User: A tryptophan on one of the strands of protein phosphatase 1 regulatory subunit 7 marks the site I'm asking about. The binder is a helical minibinder of 94 residues.

Target: MADAQSGEGAQNNPDSDSGASDQEEQRMLPGGGAQPANTRVHSYADDAEERIRTLPADAYDVDLNHCGIEALPDVGLDRLTQVETLCLRWNSIKKIESLDQLTSLEELELYDNQIKQIENLSTLVNMRILDISFNMLRKIENLEALTKLQKLFLIQNKITQIENLGHFKSLTMLELGANRIRVIENLDGLENLEQLYLGKNKITKLQNLDKLSKLTVLSIQSNRITKLEGLTGLANLKQLYISHNGIQKLEGLENNLQLDTLDVANNSIQKIENVSHLVHLEEFWCNHNQISDWKDLEQLSGAKQLATVYLEGNPIQAKDTNYRRKVKLALPCLQQIDATLCGQ

Starting binder: MKRLTLEELKEKLKEELKEEVPEEYHPLVEKIFGQWGFVIARYVQRVANGEPKEEVLNRLELLAQFIITEVDDEDRRAAYEILGTFLKLFKESN

Structure prediction before any mutation:
Amino acid sequence: MADAQSGEGAQNNPDSDSGASDQEEQRMLPGGGAQPANTRVHSYADDAEERIRTLPADAYDVDLNHCGIEALPDVGLDRLTQVETLCLRWNSIKKIESLDQLTSLEELELYDNQIKQIENLSTLVNMRILDISFNMLRKIENLEALTKLQKLFLIQNKITQIENLGHFKSLTMLELGANRIRVIENLDGLENLEQLYLGKNKITKLQNLDKLSKLTVLSIQSNRITKLEGLTGLANLKQLYISHNGIQKLEGLENNLQLDTLDVANNSIQKIENVSHLVHLEEFWCNHNQISDWKDLEQLSGAKQLATVYLEGNPIQAKDTNYRRKVKLALPCLQQIDATLCGQ
Amino acid sequence: MKRLTLEELKEKLKEELKEEVPEEYHPLVEKIFGQWGFVIARYVQRVANGEPKEEVLNRLELLAQFIITEVDDEDRRAAYEILGTFLKLFKESN
Repeated sequence: MADAQSGEGAQNNPDSDSGASDQEEQRMLPGGGAQPANTRVHSYADDAEERIRTLPADAYDVDLNHCGIEALPDVGLDRLTQVETLCLRWNSIKKIESLDQLTSLEELELYDNQIKQIENLSTLVNMRILDISFNMLRKIENLEALTKLQKLFLIQNKITQIENLGHFKSLTMLELGANRIRVIENLDGLENLEQLYLGKNKITKLQNLDKLSKLTVLSIQSNRITKLEGLTGLANLKQLYISHNGIQKLEGLENNLQLDTLDVANNSIQKIENVSHLVHLEEFWCNHNQISDWKDLEQLSGAKQLATVYLEGNPIQAKDTNYRRKVKLALPCLQQIDATLCGQ
Repeated sequence: MKRLTLEELKEKLKEELKEEVPEEYHPLVEKIFGQWGFVIARYVQRVANGEPKEEVLNRLELLAQFIITEVDDEDRRAAYEILGTFLKLFKESN
């Protein structure tokens, strides 16, 4: 419901120069406004090359956001041998190349380009954060040398398989949302992973998660999952987002005692059950299910820090003109019921 | 002396963010804050209640990643920019 009805069709898109990026230039430029009052006779590539040429030789934080870069060899990046943070987001880069001499890199942002393949990164052994979101990647590959990687962002690519990640002993965050993944697999080696984002894929089964004992966040909304299972190894899980699936029963959370956020909205759940042990719950989102029994709310009464519930779009809301009052009476600690604050 | 209510804080954060993003993103800012604005405001309020700003920033970063994936495909690029801007403004605030 929340995602379907919104009038979000207005914007965006993809091929236009977004005005947002133009307004941020001054906060990130090491050369700070060194651009001469010159004419527009230069191509974009010429302008980016000139900006790089005017940077200090020892620049360590370089932002080339929205510079019209189409090809990395054209801009002379190889002189930035001290750079630790390089932003190349919002360009038109098609190929990762010419970065091999930037061995001091710890953070690389290639967000929103036209890259089709991960390649040519093997010399960047100090990399801790890599963002290649909003590109055209089909495979996770060629990352073996990045053994210090802590965060990998691959939002909205065309990736079909989780693979080639098991060697990342330092990885704490993996973002694979909005891809084409069907199977959770090949994650066993990520023993320090704390955050896993798999929303808006095509996954049908919760499985192969039992080795991720340090995981605190699992986001897997808008997939094709019909059974809550496979979570027994996640003893440190604090946040579970699994809305917009086909789940029919709340179950399988017996070991997840640390949960403070549980989002099961837009499923086919008929009872609030098997959750009375979740005493740390602060957020319970169960809107647009089939909950019809007011006694079910007793399952939540032990959660003394429960601040928010969403229960709209269930029979208990649709069939009862006293819905909000009855929810508040059952759960007096609440600060918010659905999108509306209590006690106003 | 009046402190901001949760609703007032939500509206303040939303309007400050709209001043820092292009006008064409404003409908999406409204949608994000309509759906998650009170949760965002509750996290921000923890700083006033003594929680270290870095820990609050970490929780806001987690929420932002969830929201970015939750929005429709055509909105996701804009949401990434919007929430990145919000986190930057929060980090830079006093």

Model: That is the target's Trp285, which lies against binder Trp36 and Phe66. All the structures and binding effects I describe are computed, not measured. Each variant is compared with the parent, meaning the best design so far.

User: Binder Lys31, in helix 2, rests against target Ser6. True or false: K31E is predicted to favor binding.

Model: False; predicted binding is about the same, so the parent stays. Glu31 has no lasting target contact, the binder shifts, and its Arg77 leaves target Trp90. The Ser6 contact probably contributes little.

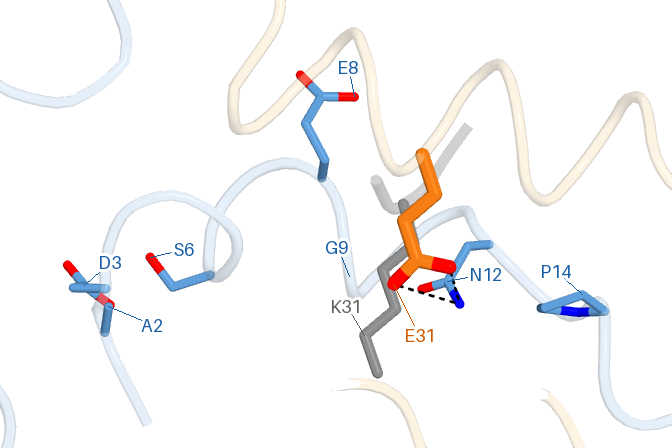
K31E near target Asp3, Ser6 and Glu8, with the old side chain gray, the new one orange and target residues blue. Only one of the repeated predictions is pictured each time, with dashes for its possible hydrogen bonds; some don't hold up in repeat predictions, and the text doesn't count them.

User: Binder Arg42, in helix 2, forms a salt bridge with target Glu283 and hydrogen bonds to Thr308 and Gln336. Should I expect R42I to leave binding intact, or change it?

Model: Expect a large change for the worse. The variant cannot be placed reliably on the target. Isoleucine has neither the charge nor the hydrogen-bond donors of arginine, which likely explains the loss.

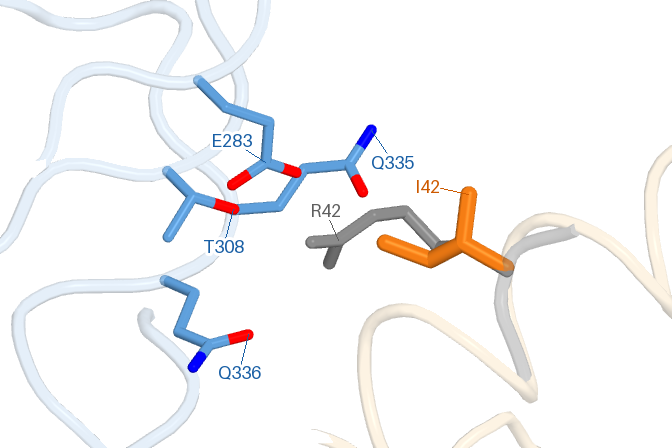
R42I laid onto the parent's pose, with target Glu283, Thr308 and Gln336.

User: Should R42Y, replacing that same arginine, be considered a gain-of-binding variant?

Model: No, it is predicted to lose heavily, and its placement is uncertain too. Tyrosine can donate a hydrogen bond, but a rigid, neutral ring presumably cannot replace a flexible, positive side chain beside target Glu283.

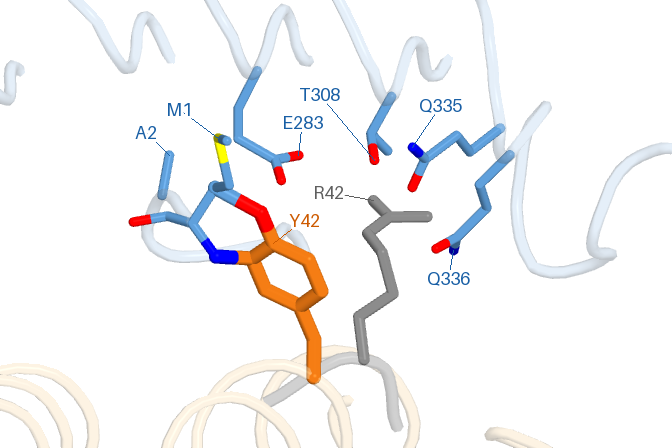
R42Y with target Glu283, Thr308 and Gln336.

User: Binder Phe38, also in helix 2, lies against target Gln336 and Leu341. True or false: F38M would favor binding in the predictions.

Model: False; predicted binding weakens, and no dependable bound arrangement emerges. Methionine is hydrophobic too, so the ring's breadth and rigidity may be what suits this patch.

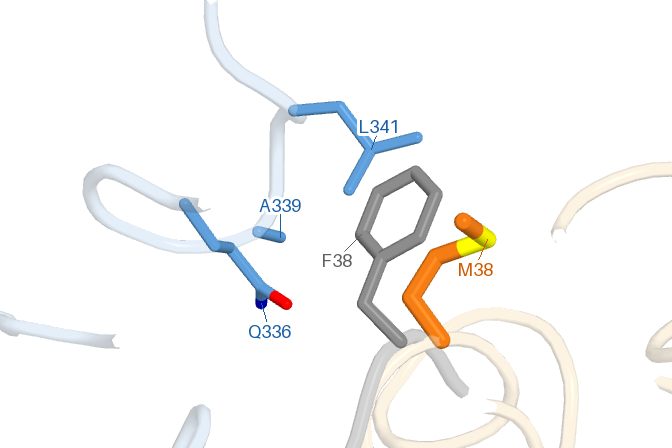
F38M with target Gln336, Ala339 and Leu341.

User: In helix 4, binder Tyr80 nestles among target Tyr111, Phe134 and Ile155 and hydrogen bonds to Asp131. Would Y80E preserve binding or alter it?

Model: It makes computed binding far worse, leaving the binder's position unresolved. Glutamate likely gives up the aromatic packing while bringing a negative charge toward Asp131.

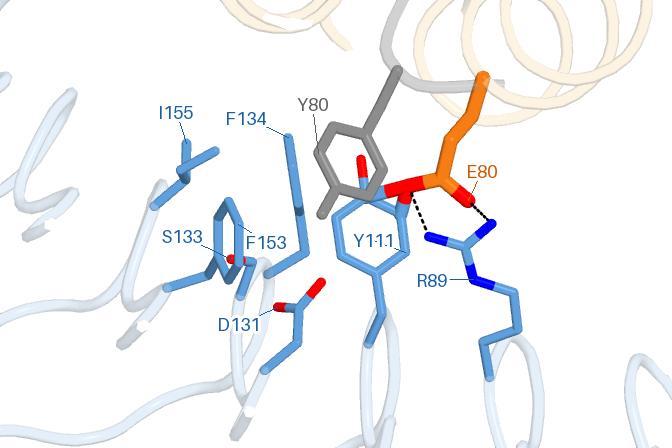
Y80E with target Tyr111, Asp131, Phe134 and Ile155.

User: Binder Arg77, on the same helix, touches target Trp90 and Phe134 and forms a salt bridge with Asp112. Does R77L count as a gain?

Model: No, the prediction is neutral, and the starting design remains the parent. Leu77 sits against target Tyr111, Asp112 and Phe134. As the binder shifts, its Thr69 gains a backbone hydrogen bond with target Lys200, while its Gln35 loses one with target Tyr310. The new contacts may offset the missing salt bridge.

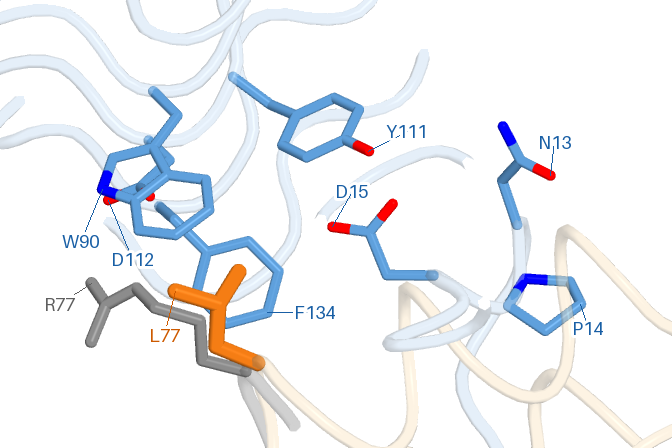
R77L with target Trp90, Tyr111, Asp112 and Phe134.

User: Binder Asn58, in helix 3, makes no consistent contact with the target. True or false: N58K is expected to favor binding.

Model: True, predicted binding improves, and this becomes the parent. Lys58 has no consistent partner either, and the binder moves so that its Arg77 loses packing against target Trp90 and Asp112. The contacts don't explain the gain.

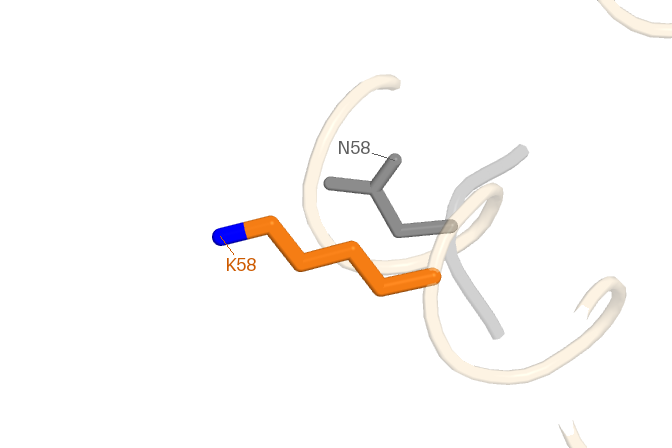
N58K, with no target residue near enough to be drawn.

User: Binder Pro22, in a loop, only grazes target Met28. Should I expect P22Y to leave binding intact?

Model: No, expect it to get worse, so the swap is dropped. Tyr22 hydrogen bonds to target Asn65 and meets Trp90, and binder Glu81 pairs with target Arg89. However, the binder shifts, separating its Gln35 from target Tyr310 and its Trp36 from target Trp285. Those helix 2 contacts may be worth more than the new ones.

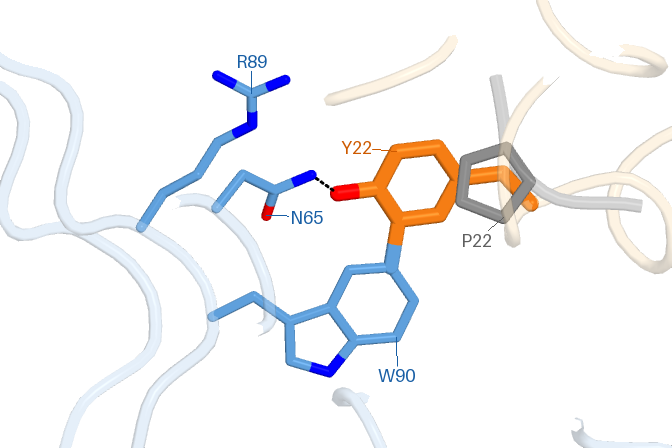
P22Y with target Asn65, Arg89 and Trp90, the old binder laid onto the new pose.

User: Binder Arg76, in helix 4, touches target Phe134, Ala178 and Lys200 and hydrogen bonds to Gln156. Is R76I a gain-of-binding variant?

Model: Yes, it gains predicted binding and joins N58K in the parent. Ile76 still touches Phe134 and Lys200. In the adjusted pose, binder Phe66 gains a backbone hydrogen bond with target Gln221, and binder Glu70 bonds to target Ser243, though it also nears the negative Asp263. Removing a positive charge from beside Lys200 plausibly outweighs losing the Gln156 bond.

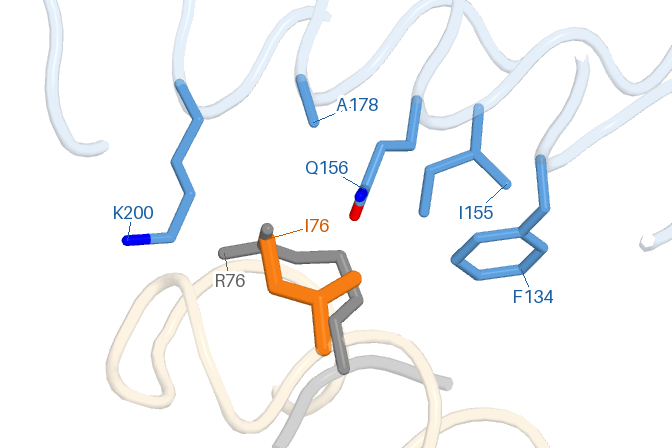
R76I with target Phe134, Gln156, Ala178 and Lys200.

User: Binder Thr85, further along helix 4, has no regular partner on the target. True or false: T85E would improve modelled binding.

Model: False; modelled binding is essentially unaffected, and the parent keeps threonine. The binder moves, but Glu85 finds no partner either, which probably explains the indifference.

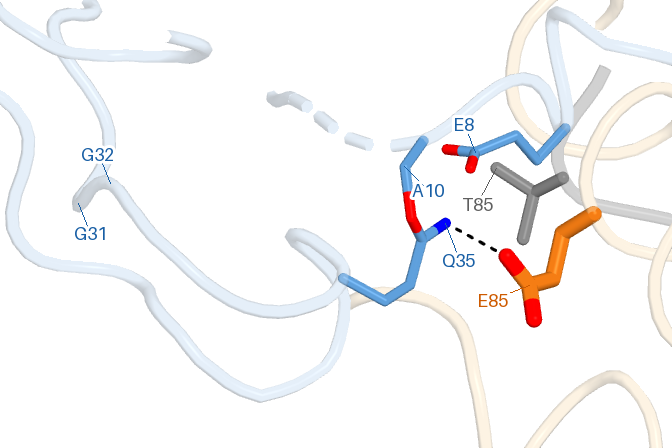
T85E with target Glu8, Ala10, Gly31, Gly32 and Gln35.

User: Binder Ile68, in helix 3, just brushes target Ile155. Would I68F leave binding as it is, or change it?

Model: It is predicted to change it greatly, for the worse. Phe68 presses against Ile155, and the repositioned binder brings its Phe38 onto target Ala339. These added contacts don't account for the loss, though the bulkier ring might disturb how the helix sits.

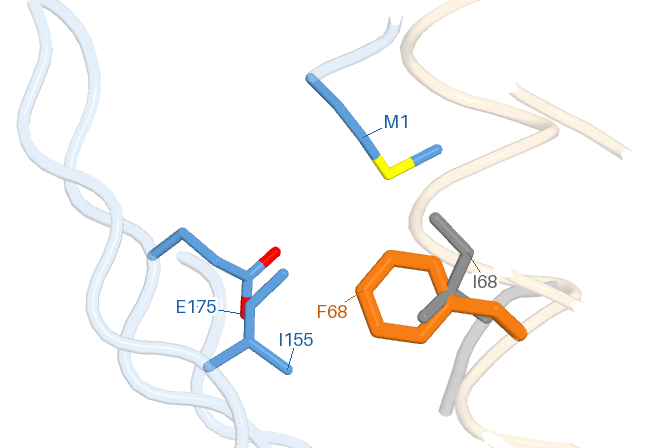
I68F with target Met1, Ile155 and Glu175.

User: Binder Arg46, in helix 2, makes a salt bridge with target Glu282. Should R46L be considered a gain?

Model: No, predicted binding falls sharply. Leu46 holds no contact with the target, and as the binder shifts, its Arg59 loses the salt bridge to target Asp260. Charge pairing seems to secure the binder along these acidic loops.

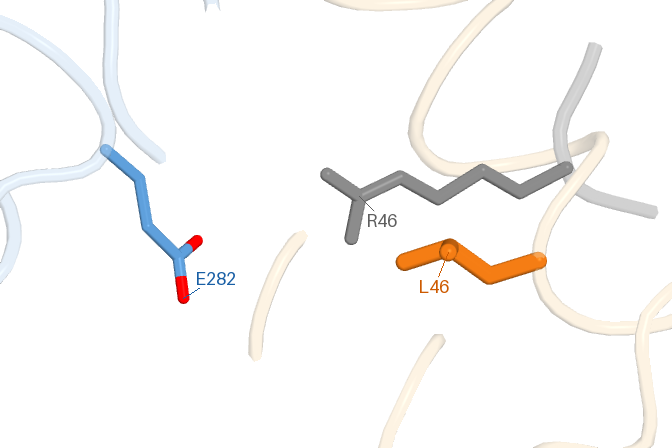
R46L with target Glu282.

User: In the current parent, binder Arg42 hydrogen bonds to target Thr308 and Gln336. True or false: R42S is predicted to favor binding.

Model: False; it strongly disfavors binding in the prediction, and no trustworthy placement results. Serine is polar but probably too short to reach those partners. Taken with isoleucine and tyrosine, it suggests that this position needs arginine's combination of reach, charge and hydrogen bonding.

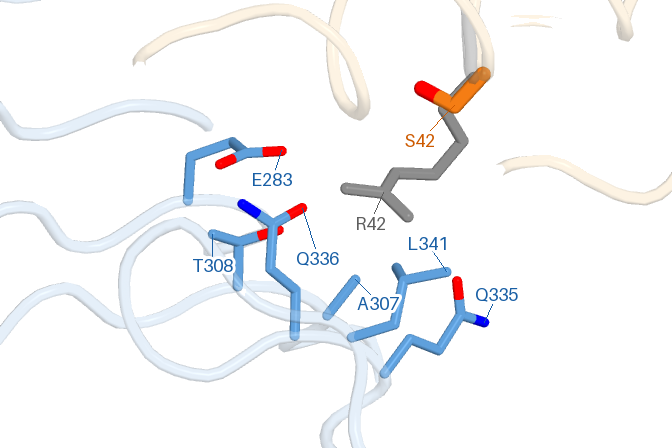
R42S with target Glu283, Ala307, Thr308 and Gln336.

User: Binder Tyr80 still lies among target Tyr111, Phe134 and Ile155, bonded to Asp131. Should I expect Y80K to change binding?

Model: Yes, expect a change for the worse, so tyrosine stays. Lys80 forms a salt bridge with Asp131 and touches Tyr111 and Phe134, but not Ile155. The binder shifts, pairing its Glu81 with target Arg89 but drawing its Leu62 off target Gln239 and Tyr241. A positive charge seems better tolerated here than glutamate's negative one, yet neither appears to replace the ring.

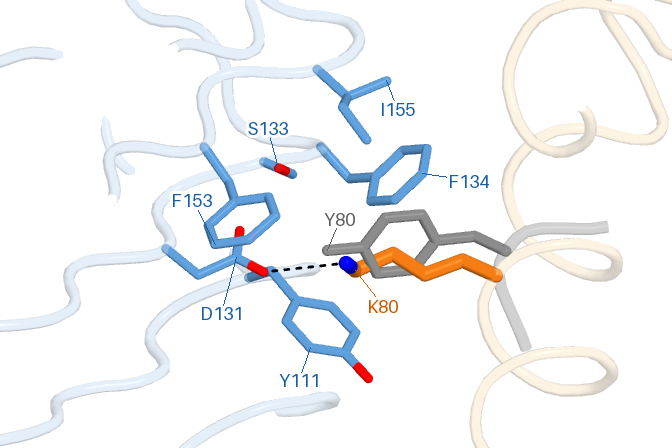
Y80K with target Tyr111, Asp131, Phe134 and Ile155.

User: Binder Leu62, in helix 3, rests on target Val217, Gln239 and Tyr241. Is L62P a gain-of-binding variant?

Model: Yes, the predicted gain is large, and it becomes the parent. Pro62 keeps the Val217 and Gln239 contacts. Binder Lys58 gains a backbone hydrogen bond with target Gln239, binder Arg59 pairs with target Glu282, and binder Arg42 regains contact with target Ala307. Proline often disrupts helices, but here its compact ring may let neighboring residues settle closer to the target.

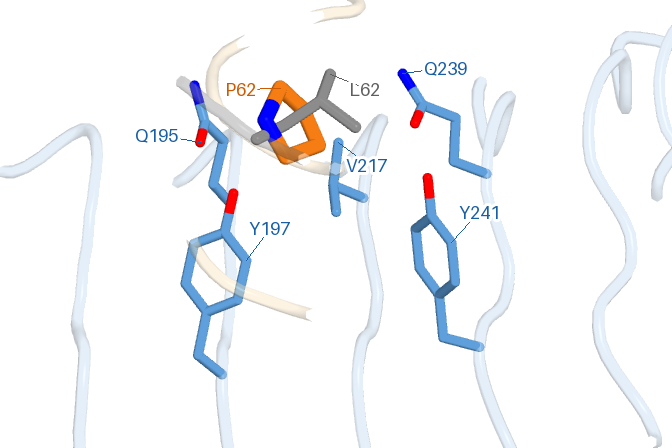
L62P with target Val217, Gln239 and Tyr241.

User: Which design is best overall?

Model: The one carrying N58K, R76I and L62P. It is predicted to bind far better than the start, and its interface is modelled with confidence.

Final binder: MKRLTLEELKEKLKEELKEEVPEEYHPLVEKIFGQWGFVIARYVQRVANGEPKEEVLKRLEPLAQFIITEVDDEDIRAAYEILGTFLKLFKESN

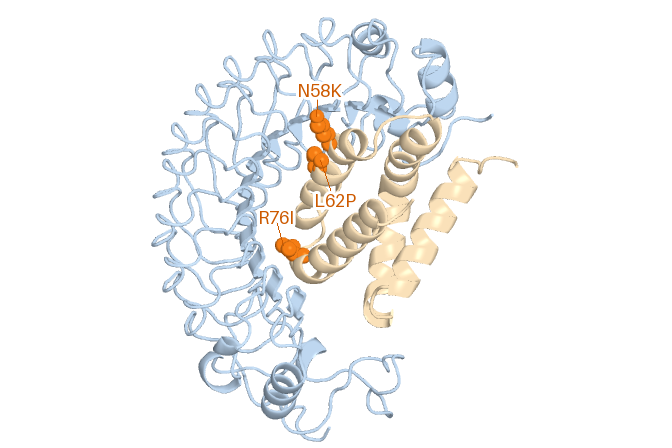
The final complex, with the target pale blue, the binder pale orange and the side chains that differ from the start as orange spheres.

User: What does this target want from a binder?

Model: The predictions favor arginines at binder positions 42 and 46, facing target Glu283 and Glu282, with Arg42 also bonding to target Thr308 and Gln336. They favor aromatic rings too: binder Phe38 against target Leu341, and binder Tyr80 among target Tyr111, Phe134 and Ile155, within bonding reach of Asp131. Binder Trp36 and Phe66 cover target Trp285, though no swap tests them.

Elsewhere on the binder, they prefer compact proline at 62, uncharged isoleucine at 76 beside target Lys200, and, for unclear reasons, lysine at 58. Positions 31, 77 and 85 tolerate the swaps tried. The predictions argue against removing the charge at 42 or 46, losing the ring at 38 or 80, and adding bulky aromatics at 22 or 68, even when these make new contacts.